# Computational optimisation of a nanobody against an AraC-type DNA-binding protein

The target is an AraC-type DNA-binding protein from *Paenibacillus*, possibly a single domain of it. Proteins of this family typically regulate transcription through helix-turn-helix motifs. The binder is a nanobody of 117 residues, and both chains are numbered sequentially from their first residue.

Target sequence: MLMTLMRETGLLQEESASVPGGNVPESPAMLRAKKYLDHHYKDRITLDTLQDISGISKFHLIRMFTETYHLAPHAYQNLLRINYAKEQLLQGKTSADVAAESGFYDQSHFTRAFAGCVGTTPLRYAKAASS

Starting nanobody: QVQLQESGGGLVEAGGSLRLSCLGSGLISSLDDMGWFRQAPGKEREFVASISRSGSVTNYADSVKGRFTISRDNAKNTVYLQMSSLKPEDTAVYYCAGIRSYWELVWGQGTQVTVSS

Modelled complex:
């Protein structure tokens, strides 16, 4: 597993050495949920919507998504948002604008999520790119 | 963060009743859906029942419909599972669960229910 490459793409996927029974195959329900997230990640998404799209309960959706993709659905959505945010910061947009345009509730949540995924603040990331 | 603790498990004869309780250490009103799962020896953990934050929407596994009732009392910070017409097949460890912020699951430690024939 190439952790550095996965961090550079903004997509984090780690296999646990203790994952019971191995990976769960991608079901049609999980594919529908993932595709919905891939296309609507900037929007506010509710578990009710994902339940409707996948056809399974909220509990089952969270468990199966995490087992299938090794990330909780909300963590996956944030990863997509952070990938978008990196591109927008490189274009010179402010952290406040990028947070809003990426779909984060506020700038504080954006900054924490960005630093957790990327390893540096949005401000430092943007400055490094514009040097 | 909310921690969950089950109680009310025990040994009961077939046809009998038990009421399980799930007490939160923090406000369960901060959780989205809450529910009960069970795990029988040698089997995977399975869904039993769920209830929405308001208590207005409930769901049940087919195997327990008509016999089990889930309820939620936010004032007492507790979720209940009323079990009746119990069968030996209901023997399992019962787990309380909730959905907290960021769509993450929180689990209790489990309580044993044993139904004798």
């Amino acid at each position: 597993m190439l952790m550095t490459l996965m961090r550079e793409t903004g997509l984090l996927q780690e296999e646990s050495a203790s994952v019971p029974g191995g990976n769960v195959p991608e079901s049609p329900a999980m594919l529908r949920a993932k595709k919905y997230l891939d296309h609507h990640y900037k929007d506010r998404i509710t578990l009710d919507t994902l339940q409707d799209i996948s056809g399974i309960s909220k509990f089952h959706l969270i468990r199966m998504f995490t087992e299938t993709y090794h990330l909780a659905p909300h963590a996956y959505q944030n990863l997509l948002r952070i990938n978008y945010a990196k591109e927008q910061l490189l274009q010179g947009k402010t952290s406040a604008d990028v947070a809003a345009e990426s779909g984060f509730y506020d700038q504080s949540h954006f900054t924490r999520a960005f630093a957790g995924c990327v390893g540096t603040t949005p401000l430092r990331y943007a400055k490094a790119a514009s040097s | 963060q909310v921690q969950l603790q089950e109680s009310g498990g025990g040994l009961v004869e077939a046809g009998g009743s038990l009421r399980l309780s799930c007490l939160g250490s923090g406000l369960i009103s901060s959780l989205d859906d809450m529910g009960w799962f069970r795990q029988a020896p040698g089997k995977e953990r399975e869904f039993v029942a769920s209830i929405s934050r308001s208590g207005s929407v409930t769901n049940y596994a087919d195997s327990v419909k008509g016999r089990f009732t889930i309820s939620r009392d936010n004032a007492k910070n507790t979720v209940y599972l009323q079990m009746s017409s119990l069968k030996p097949e209901d023997t399992a460890v019962y787990y309380c669960a909730g959905i907290r912020s960021y769509w993450e699951l929180v689990w209790g430690q489990g309580t044993q229910v044993t139904v004798s024939s």

The site on the target is mostly helical. Target residues L47, F59 and I62 give it a hydrophobic centre, K58 and R63 add positive charge, and A72, P73, H74 and A75 form a second edge. In the starting nanobody, D32 and D33 of CDR1 form salt bridges with target K58. Binder residues F37 (framework) and S50 (CDR2) rest on F59. From CDR3, I99 and L105 cover the hydrophobic centre, Y102 lies against H74, and W103 spans L47, L50, P73 and H74 as well as I45 and T46.

The effects described here, structures and outcomes alike, are what a structure prediction model expects; none is measured, and real binding may differ. Each mutant is compared with the template, the best design up to that point.

## 1. M34F+G35F+I99W+W103F

The M34F+G35F+I99W+W103F mutant should, by prediction, bind the target far less tightly than the template, which is therefore retained. In the template, M34 and G35 only graze target F59, whereas I99 sits among L47, K58, F59 and I62, and W103 covers the edge around P73 and H74. The model places none of the four new side chains reliably. Three of the substitutions add bulk, which possibly crowds the interface, but the four changes cannot be separated.

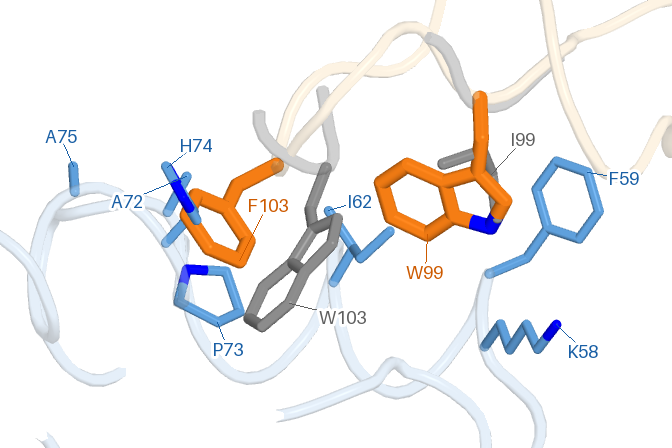
Close-up of W103F and I99W, with the mutant laid onto the template's pose; the old side chains are gray, the new ones orange, and target residues, including F59, I62 and H74, blue. The close-ups each come from a single predicted structure, whose polar contacts are dashed; the text counts only contacts that most of the models share.

## 2. D32F+M34L+A97I+G98F

Following D32F+M34L+A97I+G98F, this binder is predicted to bind the target far less tightly, and the template stands. D32 forms a salt bridge with target K58, while M34, A97 and G98 make only slight contact with F59. No dependable placement emerges for the mutant. Phenylalanine carries no charge to pair with the lysine, a plausible contribution to the loss, although the larger side chains at 97 and 98 may matter as much.

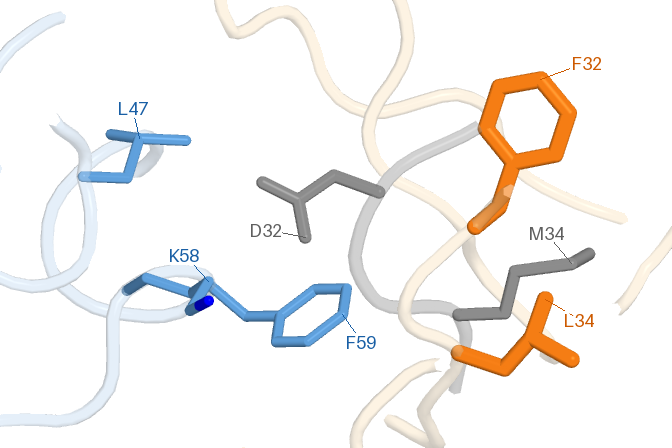
Close-up of D32F and M34L beside target residues L47, K58 and F59.

## 3. M34Y+S50L+W103L+L105S

Of the two, the template and the M34Y+S50L+W103L+L105S mutant, the predicted better binder is the template, by a wide margin, and it is kept. S50 touches target F59, W103 spans the L47 to H74 region, and L105 lies against F59, I62 and R63. The mutant has no reliable pose, so its new contacts are unknown. Serine at 105 is small and polar, and probably covers the hydrophobic surface less well than leucine; the other three substitutions could equally contribute.

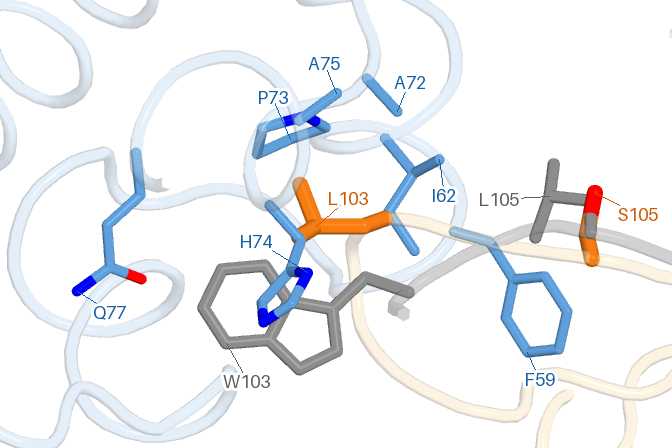
Close-up of W103L and L105S, with the mutant laid onto the template's pose, near target residues F59, I62, P73 and H74.

## 4. D32Q+A97F

The D32Q+A97F mutant is expected to bind the target far less tightly than the template, which is carried forward unchanged. Glutamine is polar like aspartate but neutral, so it cannot maintain the salt bridge that D32 makes with target K58. That loss may explain part of the result. A97F, however, also puts a large ring where alanine just reaches F59, and the model settles on no trustworthy arrangement that would apportion the effect.

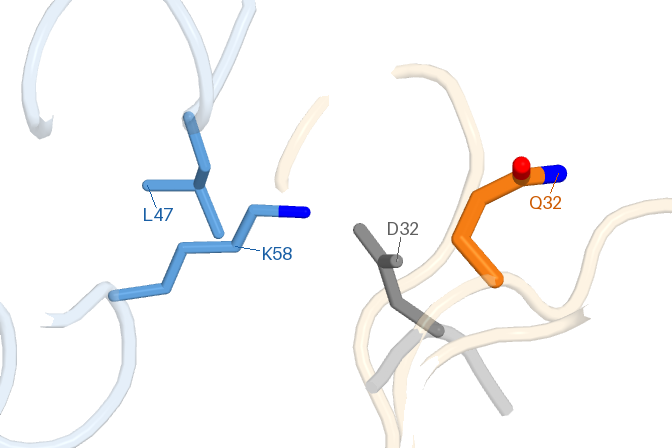
Close-up of D32Q beside target residues L47 and K58.

## 5. D33N+A97L+Y102L+L105D

Following D33N+A97L+Y102L+L105D, the binder is predicted to hold the target far less tightly, and the template is unchanged. D33 contacts target K58 and F59 and forms a salt bridge with the lysine; Y102 lies against H74; L105 covers F59, I62 and R63. None of the replacements is placed with confidence. L105D sets a charged group against a largely hydrophobic surface, a likely handicap, while D33N removes a charge that suits K58. Their shares cannot be distinguished.

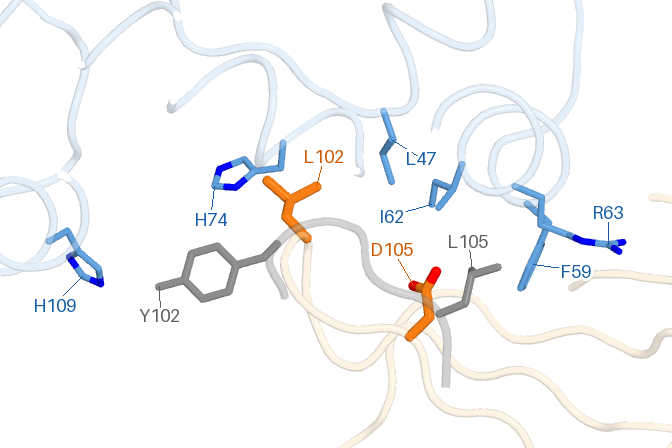
Close-up of L105D and Y102L, with the mutant laid onto the template's pose, near target residues F59, I62, R63 and H74.

## 6. G35Y+L105V

Of the template and the G35Y+L105V mutant, the model expects the template to be much the better binder, so it remains in place. G35 has no side chain and merely skims target F59, whereas L105 fills space against F59, I62 and R63. Valine remains hydrophobic but is smaller than leucine, and tyrosine is far larger than glycine. Either change in size may disturb the fit; without a reliable pose, the pair cannot be resolved.

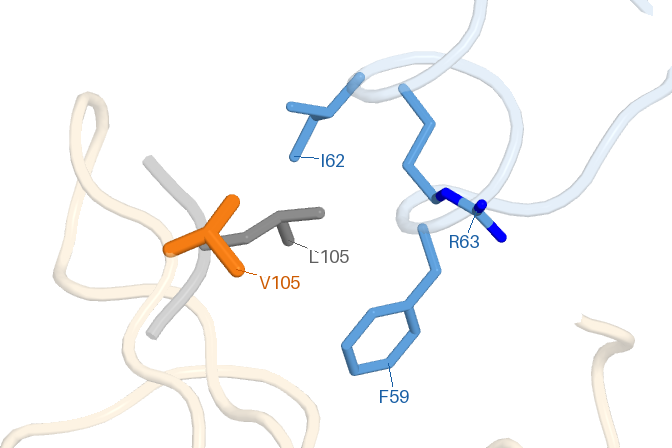
Close-up of L105V, with the mutant laid onto the template's pose, beside target residues F59, I62 and R63.

## 7. M34F+I99W

The M34F+I99W mutant should bind the target far less tightly than the template, according to the prediction, and is not carried forward. M34 has only marginal contact with target F59, but I99 is central, touching L47, K58, F59 and I62. Both substitutions introduce larger, aromatic side chains, which may not fit the space available. The model gives no firm position for either, so this remains an inference about the pair.

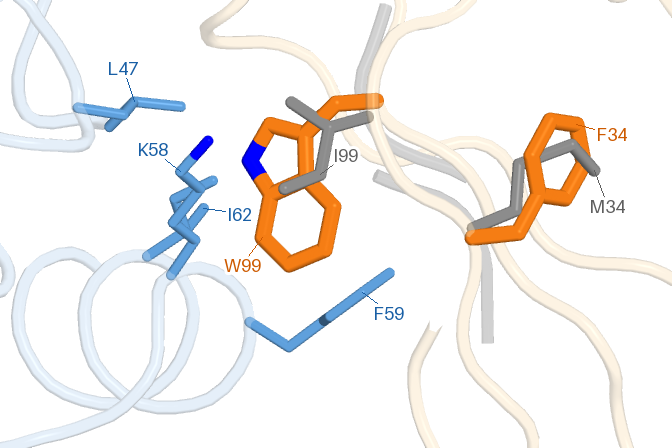
Close-up of I99W and M34F, with the mutant laid onto the template's pose, near target residues L47, K58, F59 and I62.

## 8. Y102L+W103H

Following Y102L+W103H, this binder is predicted to bind the target more tightly, and the double mutant becomes the template. L102 keeps the contact with target H74 that Y102 made. H103 gives up I45, T46 and L50, retains L47, P73 and H74, and gains I62. Its side chain also hydrogen-bonds to the backbone of H74. This new polar contact may compensate for the lost tryptophan surface, although the two substitutions are not tested separately.

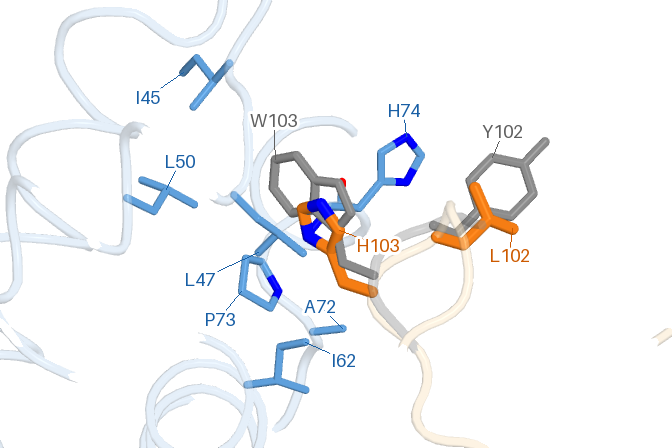
Close-up of W103H and Y102L near target residues L47, I62, P73 and H74.

## 9. D32N+D33N+G98S+L102Q

Of the two, the template and the D32N+D33N+G98S+L102Q mutant, the predicted better binder is clearly the template, by a large margin, and it is retained. D32 and D33 both form salt bridges with target K58, and L102 rests on H74. Asparagine is close to aspartate in size but neutral, so losing both negative charges beside a lysine is a reasonable explanation. G98S and L102Q may add to it, and the mutant's pose is too uncertain to tell.

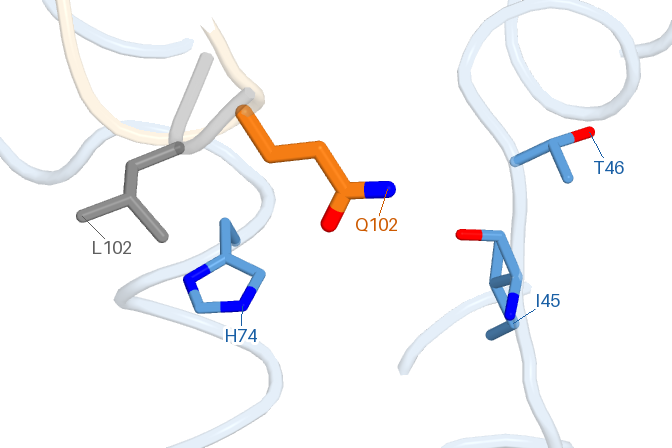
Close-up of L102Q, with the mutant laid onto the template's pose, near target residues I45, T46 and H74.

## 10. I28L+M34V+S101P+H103S

The I28L+M34V+S101P+H103S mutant should bind the target more tightly than the template, by prediction, and takes its place. S103 loses contact with target P73 but keeps L47, I62 and H74. It retains the hydrogen bond to the H74 backbone and adds one to H74 itself. Elsewhere, E104 now reaches A72, while D33 and I99 lose some contact with K58; the D33 salt bridge persists. The extra hydrogen bond may help, but V34 still only brushes F59, and residues 28 and 101 have no steady target contact, so their contributions remain unclear.

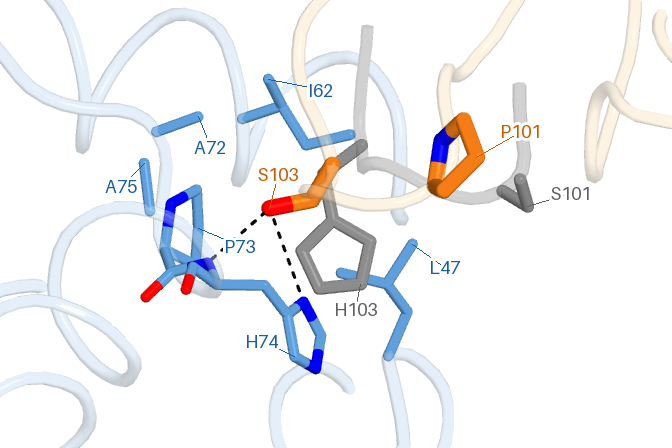
Close-up of H103S and S101P near target residues L47, I62, P73 and H74.

## 11. V57T+S103H

Following V57T+S103H, the binder is expected to bind the target less tightly, and the template is kept. H103 recovers contact with target P73 and preserves the bond to the H74 backbone, but the second hydrogen bond, to H74 itself, disappears. E104 leaves A72 and L105 leaves R63, even as D32, D33 and I99 move against K58. Residue 57 has no steady target contact in either form. The lost hydrogen bond at 103 is thus a plausible, though unproven, cause.

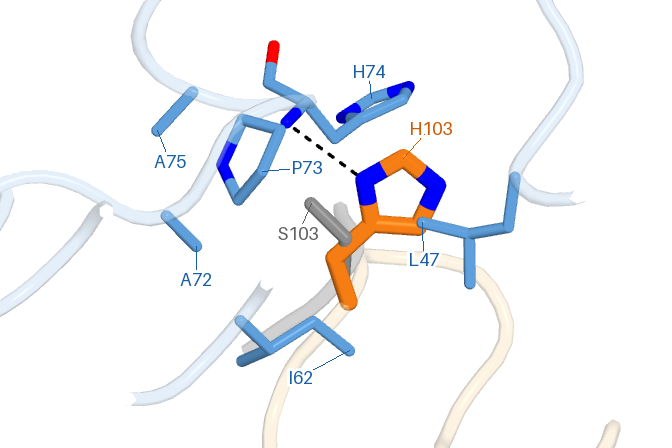
Close-up of S103H near target residues L47, I62, P73 and H74.

## 12. D32L+L102F+S103T+E104D

Of the template and the D32L+L102F+S103T+E104D mutant, the template is predicted to be by far the better binder, and it stays. In the template, L102 touches target H74 and A75 and shares a backbone-to-backbone hydrogen bond with A75; F102 keeps only H74. T103 loses I62 and the hydrogen bond to H74 itself, though not the one to its backbone. D104, shorter than glutamate, makes only slight contact with A72 and I62. The combined loss of contacts probably weakens the interface, with no single substitution identified.

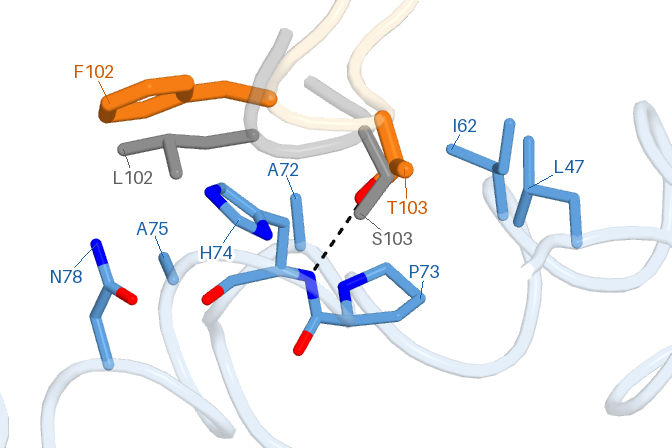
Close-up of S103T and L102F near target residues I62, A72, H74 and A75.

## 13. D33W+A97L+I99Y+S103L

The D33W+A97L+I99Y+S103L mutant should, the model suggests, bind the target far less tightly than the template, which is again retained. D33W removes the salt bridge with target K58, and S103L removes a side chain that hydrogen-bonds to H74. I99 meanwhile fits against L47, F59 and I62. All four replacements are larger and none is placed reliably. Lost polar pairing is a likely factor, but added bulk could be another.

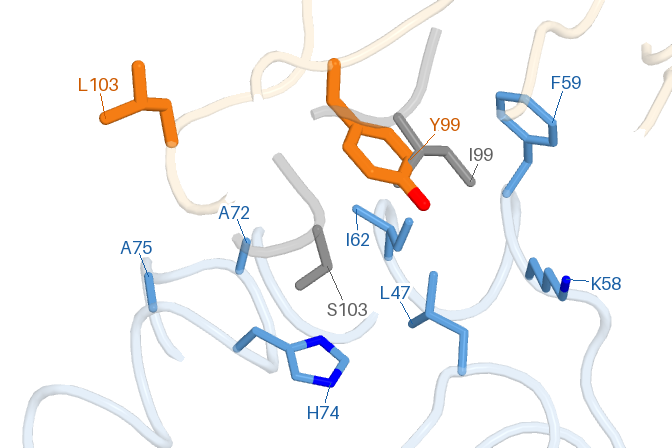
Close-up of S103L and I99Y, with the mutant laid onto the template's pose, near target residues L47, F59, I62 and H74.

## 14. V34L+G98V

Following V34L+G98V, this binder is predicted to bind the target far less tightly, and the template is unchanged. Here the mutant does have a usable pose, in which residues 34 and 98 still have only slight contact with target F59. Further away, S103 exchanges L47 for P73, E104 loses A72, and D33 gains contact with K58. These modest shifts do not fully explain so large a drop. Extra bulk near F59 may disturb the loops, but that is conjecture.

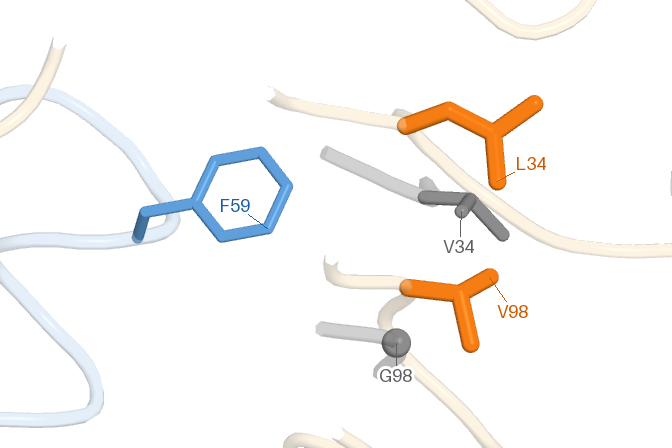
Close-up of V34L and G98V beside target residue F59.

## 15. G98R+I99L+S103Y+L105S

Of the two, the template and the G98R+I99L+S103Y+L105S mutant, the better binder is predicted to be the template, by a wide margin. I99 and L105 cover the hydrophobic centre of the target, and S103 hydrogen-bonds to H74 and its backbone. The mutant has no dependable pose. L105S reduces the hydrophobic surface facing F59 and I62, a probable weakness, but the arginine at 98 and the tyrosine at 103 are also drastic changes, and no one substitution can be blamed.

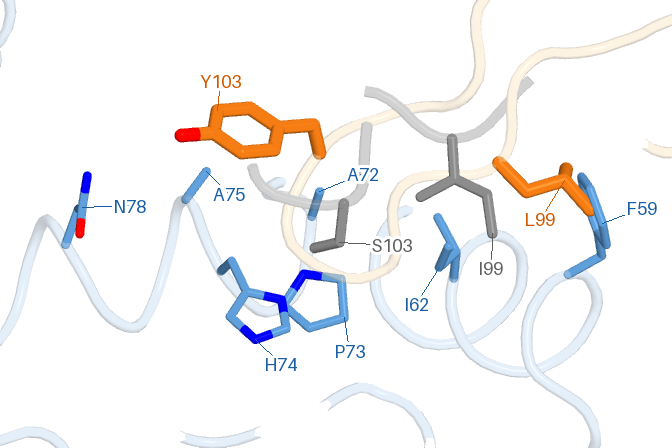
Close-up of S103Y and I99L, with the mutant laid onto the template's pose, near target residues F59, I62, H74 and A75.

## The overall best design

The best design is the mutant from section 10. It carries I28L, M34V, S101P, Y102L and W103S relative to the starting nanobody, and is predicted to bind far more tightly, through an interface modelled with moderate confidence.

Final nanobody: QVQLQESGGGLVEAGGSLRLSCLGSGLLSSLDDVGWFRQAPGKEREFVASISRSGSVTNYADSVKGRFTISRDNAKNTVYLQMSSLKPEDTAVYYCAGIRPLSELVWGQGTQVTVSS

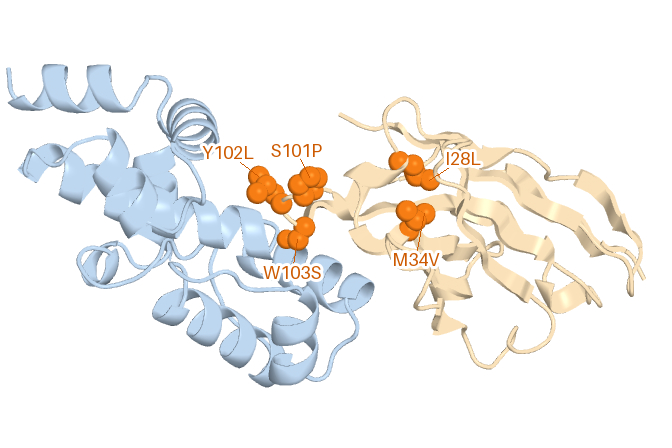
The whole final complex, with the target pale blue, the binder pale orange, and the side chains that differ from the start shown as orange spheres.

## What this target wants from a binder

The predictions favor a negative charge facing target K58. D33 keeps its salt bridge in the best design, and every mutant with a neutral residue at 32 or 33 fares far worse, though always alongside other changes. Against L47, F59 and I62, they favor I99 and L105. Tryptophan, tyrosine and leucine at 99, and valine, serine and aspartate at 105, all appear in much weaker mutants, again in combination.

Near H74, a small polar side chain at 103 looks most suitable. Serine is predicted to surpass histidine in both directions of exchange, each time with companion changes, whereas threonine, which forms fewer contacts, occurs only in a poor combination. Leucine at 102 accompanies the gains and, in the best design, touches H74 and A75; E104 adds contact with A72.

Finally, the predictions advise against enlarging G35, A97 or G98 close to F59. At 34, valine is accepted, while leucine, phenylalanine and tyrosine appear only in losing combinations. Because most substitutions are tested together, these are preferences to examine one at a time, not settled rules.